Mutating a minibinder against a B3/B4 tRNA-binding domain

The site on this target mixes hydrophobic side chains, charged groups and polar backbone across helices, strands and loops. A binder has to fit that uneven surface and compensate for the water it strips from each polar group. The target is a B3/B4 tRNA-binding domain-containing protein from Desulfosporosinus nitroreducens, and the binder is a 77-residue minibinder.

Target sequence: MLPQLESVVKGKKIPEGLPLVEAMFIAELQNMLLTAGHDLDQISLPLRFSVSTGQESYLTLSGREVTAVAGDLMFSDRQSVISSILRGPDRRTAITEGTSRVLYSAYAPPGVEQELTMKHLNDMEGYVRLFSKEAVTTVKKIYG

Starting binder: RDELEELFEELDNAEGFDEEEMKEFVDRYLEEGKEAVDESDDLAEAFDILRRANAKLLRKFTDAMNPAVVYEIQRSR

Folding the sequences together gives this model.
């Protein structure tokens, strides 16, 4: 863990792993906004948010097949569900050590100020640059 | 934590929200949730608090939600 990040997490030990995932976890704990991360090069556009009927299945990071919970929010590409809030991210689009293009998507509950949402995006951007100082942000946008 | 659970019950029992009420719930929830996360010694518990609370708000207001935030970062080394 980089020393600059220890104060942000209030001394909690983030499991060592992939920097792009660690940056996301730190931002989530700081800003309390759920965020999913994906290897953009593994995504088949278009992307879609939808509400699960309880019948959608996908492979999670562990390789287990799961079924999305009815009523849960899902994020999908053209091929499959790539994350859901209660079941987590998929294996096909998982961030790896080889990931050079990452997609982060943050969920802002209704009523969350756009200022807080933008702060969250800025924090993630800054945390990624702590690990990859030359990282470039190509799209940063709040949809809606 | 008991305060956070009371907020969850209040949210579950609410049948309608105007914009001000929704903002007020979200503000209280984020404050109580953040406090619980900061007080937690267990990282898994901290993420469980974060995810459970956000999932409840997002599922309760799915018709009122408009967007995901999409964010692309390219590493060049």

Every complex here is a computed model, so both structures and binding outcomes are predictions, not measurements. Each candidate is made from the template, the best design so far, and all mutations are in the binder. The first template is the starting design, which cannot be placed reliably on the target.

The first candidate carries M22F in the binder's second helix. Due to this mutation, the predicted interaction is essentially undisturbed. An aromatic ring replaces a flexible thioether chain, but neither version docks convincingly, so there are no contacts to compare. The template stays.

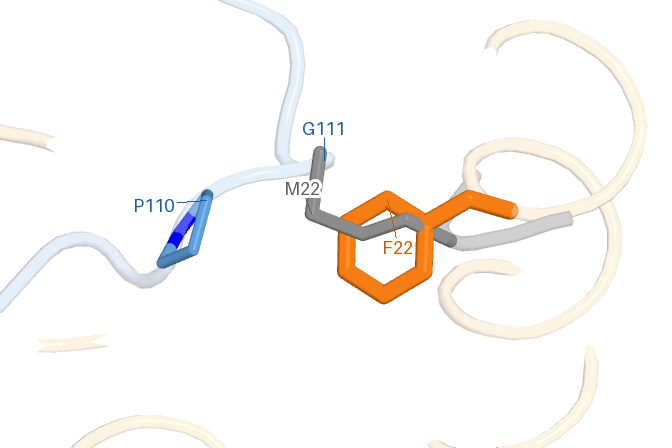
M22F near target P110 and G111, with the old side chain in gray, the new one in orange and target residues in blue. The close-ups each come from a single predicted structure, whose polar contacts are dashed; the discussion ignores those that don't recur across predictions.

Once L57R is made in the third helix and E72H in the binder's strand, the modelled interaction is undermined. Both mutations make the charge more positive, but with the placement still uncertain, no contact explains the loss. Neither is kept.

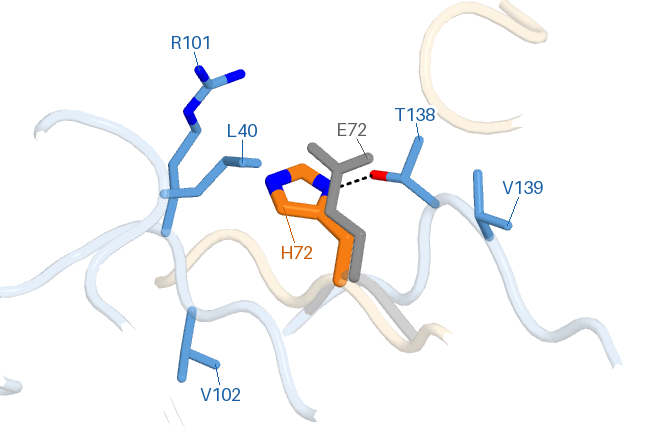
E72H with target L40, R101, V102, T138 and V139.

After L43E in the third helix and V69L in the strand, the binder is predicted to bind about as before. This candidate does settle onto the target. L69 forms a backbone hydrogen bond with target A106 and lies against T117, L121 and I142, while E43 touches target L2 and sits near the like charge of target E22. Repulsion may offset the packing, and the template is unchanged.

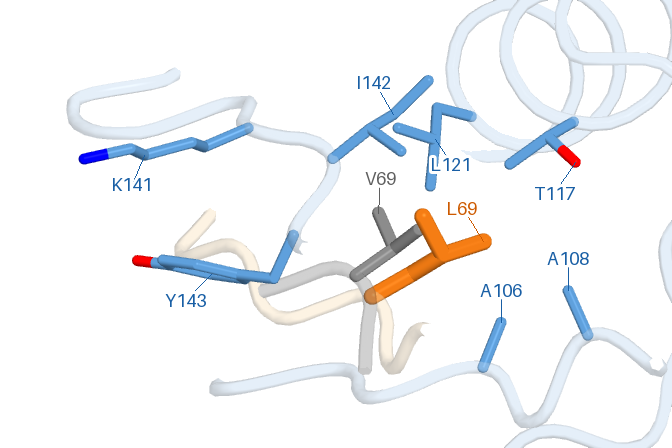
V69L with target A106, T117, L121 and I142.

Due to A46I and L50A in the third helix and I73V in the strand, the computed interaction is undermined. All three resize hydrophobic side chains, but without a dependable pose the loss cannot be traced to any one. The candidate is dropped.

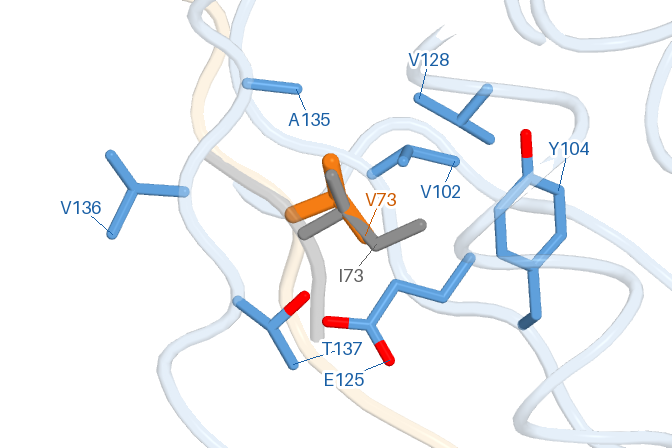
I73V with target V102, Y104, E125 and V128.

Once F47Y is made in the third helix, the predicted interaction stays close to that of the template. The added hydroxyl leaves the docking unresolved, and F47 remains.

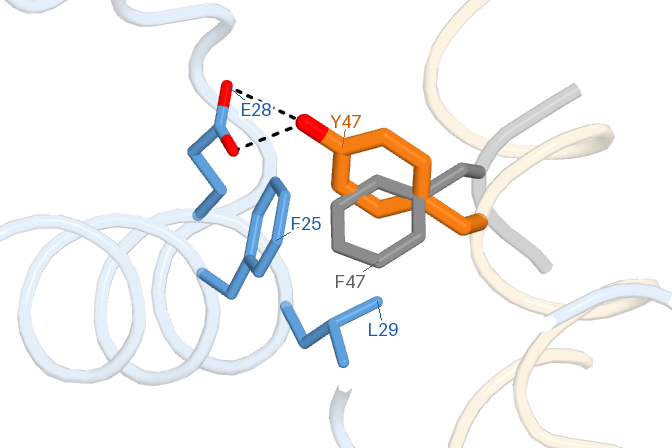
F47Y beside target F25, E28 and L29.

After V37T in the second helix and V69G in the strand, the binder is expected to bind much as before. One valine becomes polar and the other loses its side chain, with no defined interface on either side of the change. The starting design is still the template.

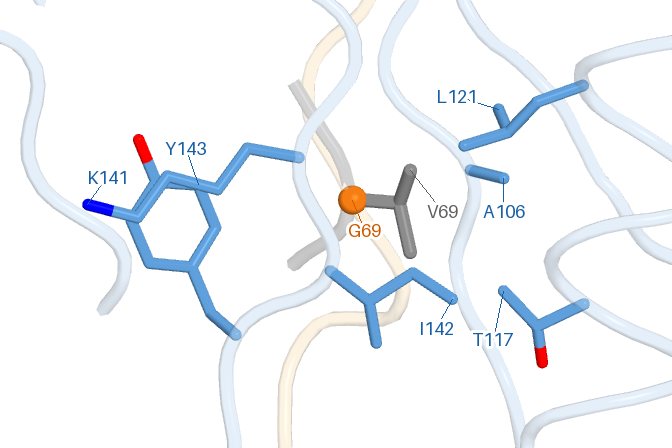
V69G with target A106, T117, L121 and I142.

Due to L43V and L57Y in the third helix, the modelled interaction is largely undisturbed. V43 rests against target K13, I14 and P15, while Y57 lies on target P109 and hydrogen-bonds to the backbone of P110. These contacts bring no clear advantage, and neither mutation is kept.

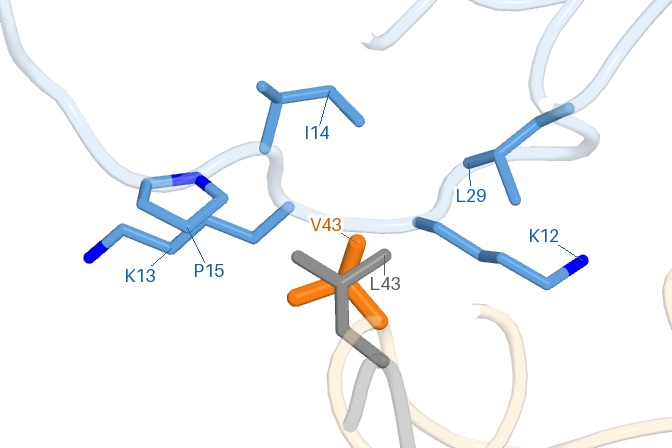
L43V with target K12, K13, I14 and P15.

Once E72L and Q74I are made in the strand, the predicted interaction is strengthened. The binder takes a definite position, with the backbones of L72 and I74 hydrogen-bonded to those of target Y104 and V102, respectively. L72 nestles among target Y104, L121, M124, E125 and K140, and I74 meets target Y104, E125 and V128. Alternate residues of a strand point the same way, so the pair plausibly turns a polar face into one that suits this largely hydrophobic groove. Their effects cannot be separated, and this candidate becomes the template.

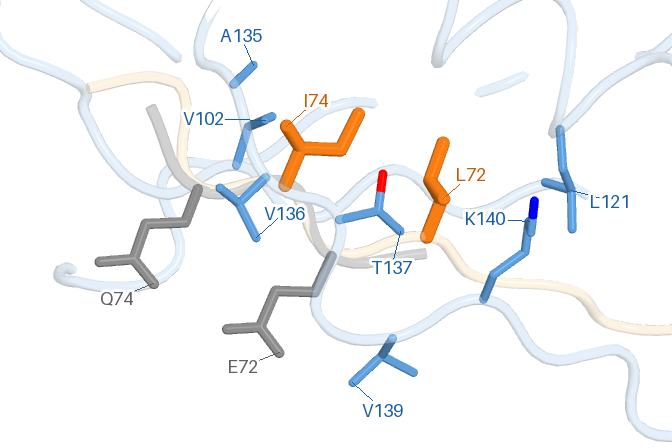
E72L and Q74I with target V102, L121, V139 and K140.

After L43D in the third helix, the binder is expected to bind more loosely. L43 leans on target I14 and P15, whereas D43 only grazes target M1. A short carboxylate is probably a poor cover for that nonpolar patch. Glutamate was tolerated here earlier, but alongside another mutation and in a template with no settled interface to lose. L43 stays.

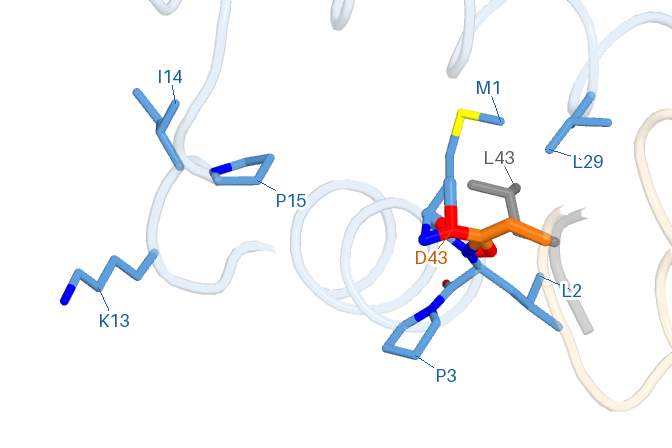
L43D with target M1, I14 and P15.

Due to L30N in the second helix and I74Q in the strand, the computed interaction is undermined. In the template, L30 contacts target L116 and I74 occupies the groove. With polar amides at both positions the placement becomes uncertain, which suggests that at least one needs to be hydrophobic. Both mutations are discarded.

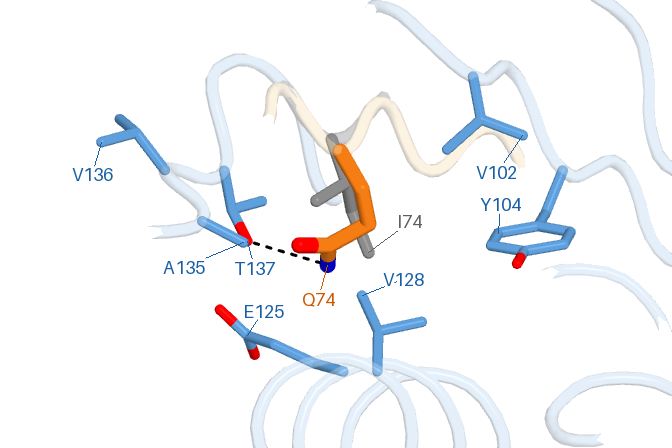
I74Q with target V102, Y104, E125 and V128.

Once K34M is made in the second helix and R77M at the C-terminus, the modelled interaction is severely undermined and docking is no longer reliable. K34 had hydrogen-bonded to the backbone of target L29, and R77 to that of target E97. A methionine side chain cannot donate such bonds, which may explain the loss, though either mutation could be responsible. The template stands.

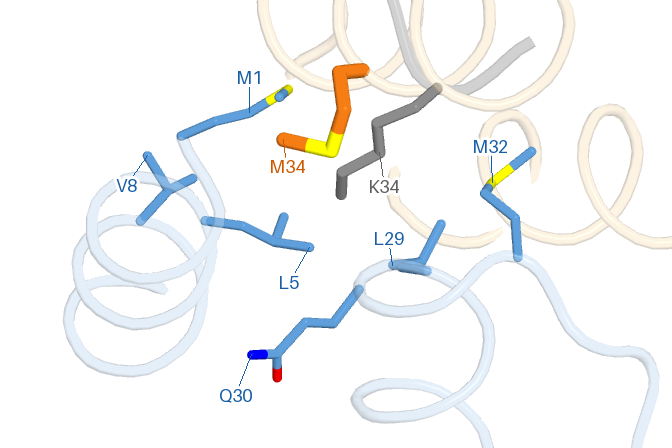
K34M with target L29, Q30 and M32.

After A46M and L50F in the third helix and R75A in the strand, the binder is predicted to bind far more loosely. In the template, A46 touches target K12, L50 meets target E28, M32 and L34, and R75 lies along target R101. The candidate has no settled pose. Crowding by the larger helix residues and loss of the arginine's packing are both possible causes, and none of the three is kept.

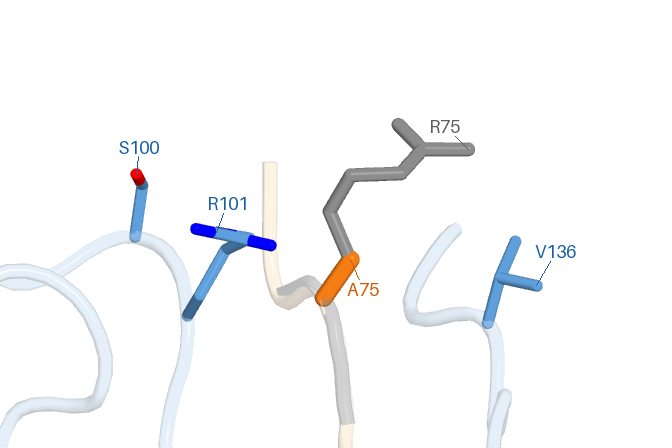
R75A with target S100, R101 and V136.

Due to A68R, Y71I and I73V, all in the strand, the predicted interaction is reinforced. R68 keeps its backbone pairing with target A108, reaches Q114 and I142, and adds a hydrogen bond to the backbone of target V112. I71 retains the tyrosine's contacts with target L103, S105 and Y143 and adds F49. V73 gives up target L40 but stays on L103 and V139. Elsewhere, V69 gains target Y107 and R75 gains packing with target V136, while I74 loses target Y104. The arginine's reach and the preference of β-branched residues for strands may both help, but no single mutation is isolated. All three enter the template.

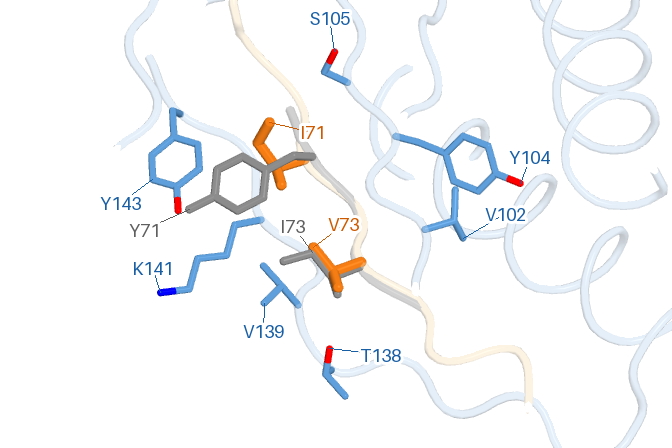
Y71I and I73V with target S105, T138, V139, K141 and Y143.

Once L50V is made in the third helix, the computed interaction is strengthened. Valine keeps target M32 but lets go of E28 and L34. Meanwhile, in the second helix, L30 gains target M32 and V37 gains target L29. A smaller side chain may let the neighbouring helix settle closer. Alanine here was part of an earlier losing candidate, so there is no support for shrinking it further. V50 is carried forward.

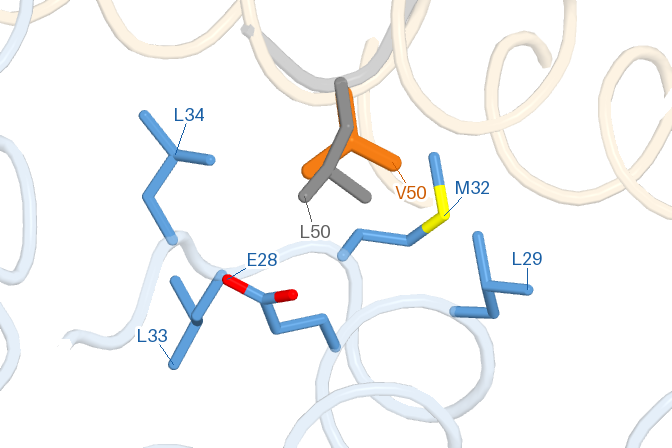
L50V with target E28, L29, M32 and L34.

After R51F in the third helix and V70G in the strand, the binder is expected to bind tighter. F51 touches target L34 as the arginine did, and a nonpolar ring may suit that leucine better. G70 keeps the backbone bond to target A106 but loses the valine's packing against A106, T117, L121 and I142. Among other shifts, M22 now meets target P110 and P67 meets target L73, while R68 loses its bond to target V112. The contacts do not clearly explain the gain or show whether glycine helps. This candidate becomes the template.

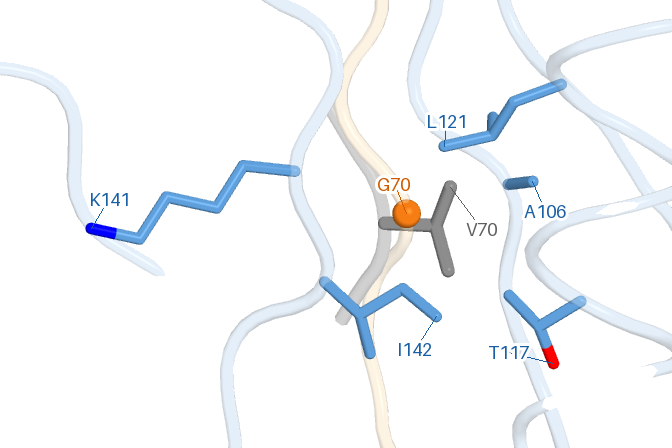
V70G with target A106, T117, L121 and I142.

Due to V26H in the second helix and I74V in the strand, the modelled interaction is undermined. H26 keeps target V112 but loses G111. V74 holds its backbone bond to target V102 yet no longer reaches E125 or V128, and L72 loses target L121. Valine may be too short for the groove, although the polar histidine could also be at fault. Neither is kept.

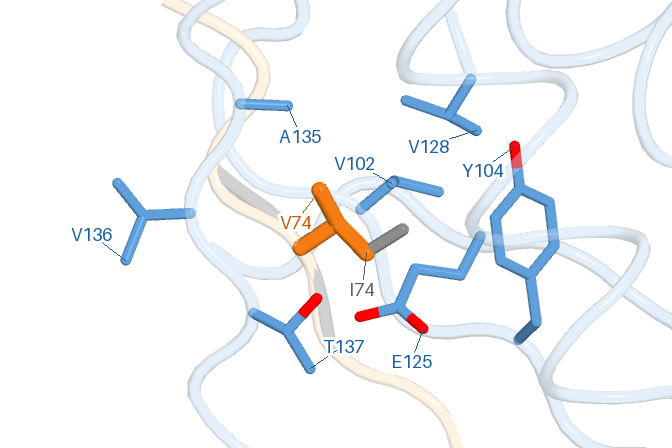
I74V with target V102, Y104, E125 and V128.

The best design is therefore the template carrying L50V, R51F, A68R, V70G, Y71I, E72L, I73V and Q74I. It is predicted to bind far better than the start, with a well-defined interface.

Final binder: RDELEELFEELDNAEGFDEEEMKEFVDRYLEEGKEAVDESDDLAEAFDIVFRANAKLLRKFTDAMNPRVGILVIRSR

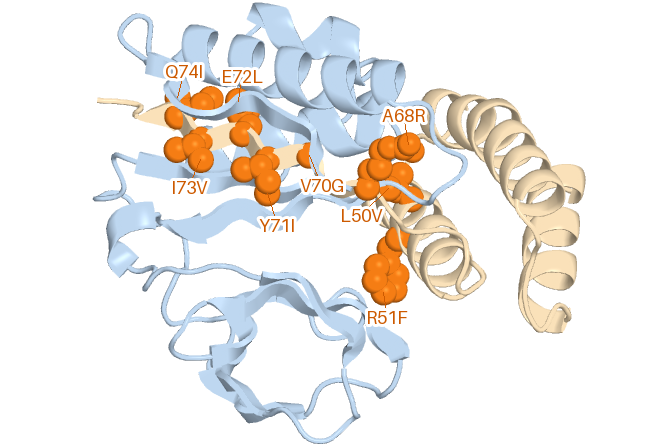
The final complex, with the target in pale blue, the binder in pale orange and the side chains that differ from the start as orange spheres.

The predictions favor a binder whose strand, residues 68 to 75, pairs its backbone with target strands on both sides. They favor leucine at 72 and isoleucine at 74, facing the groove around target L121, M124 and V128, and, as a group, arginine at 68 with β-branched residues at 71 and 73. On the helices, the preferred side chains are nonpolar: L43 over target I14 and P15, L30 and a compact V50 against target M32, and possibly F51 against target L34. K34 and R77 are worth keeping as hydrogen-bond donors to the target's backbone. The models argue against aspartate at 43. Less certainly, since these changes came in combinations, they also disfavor polar residues at 26, 30 and 74, a shorter side chain at 74, extra bulk at 46 and 50, and removal of the basic residues at 34, 75 and 77.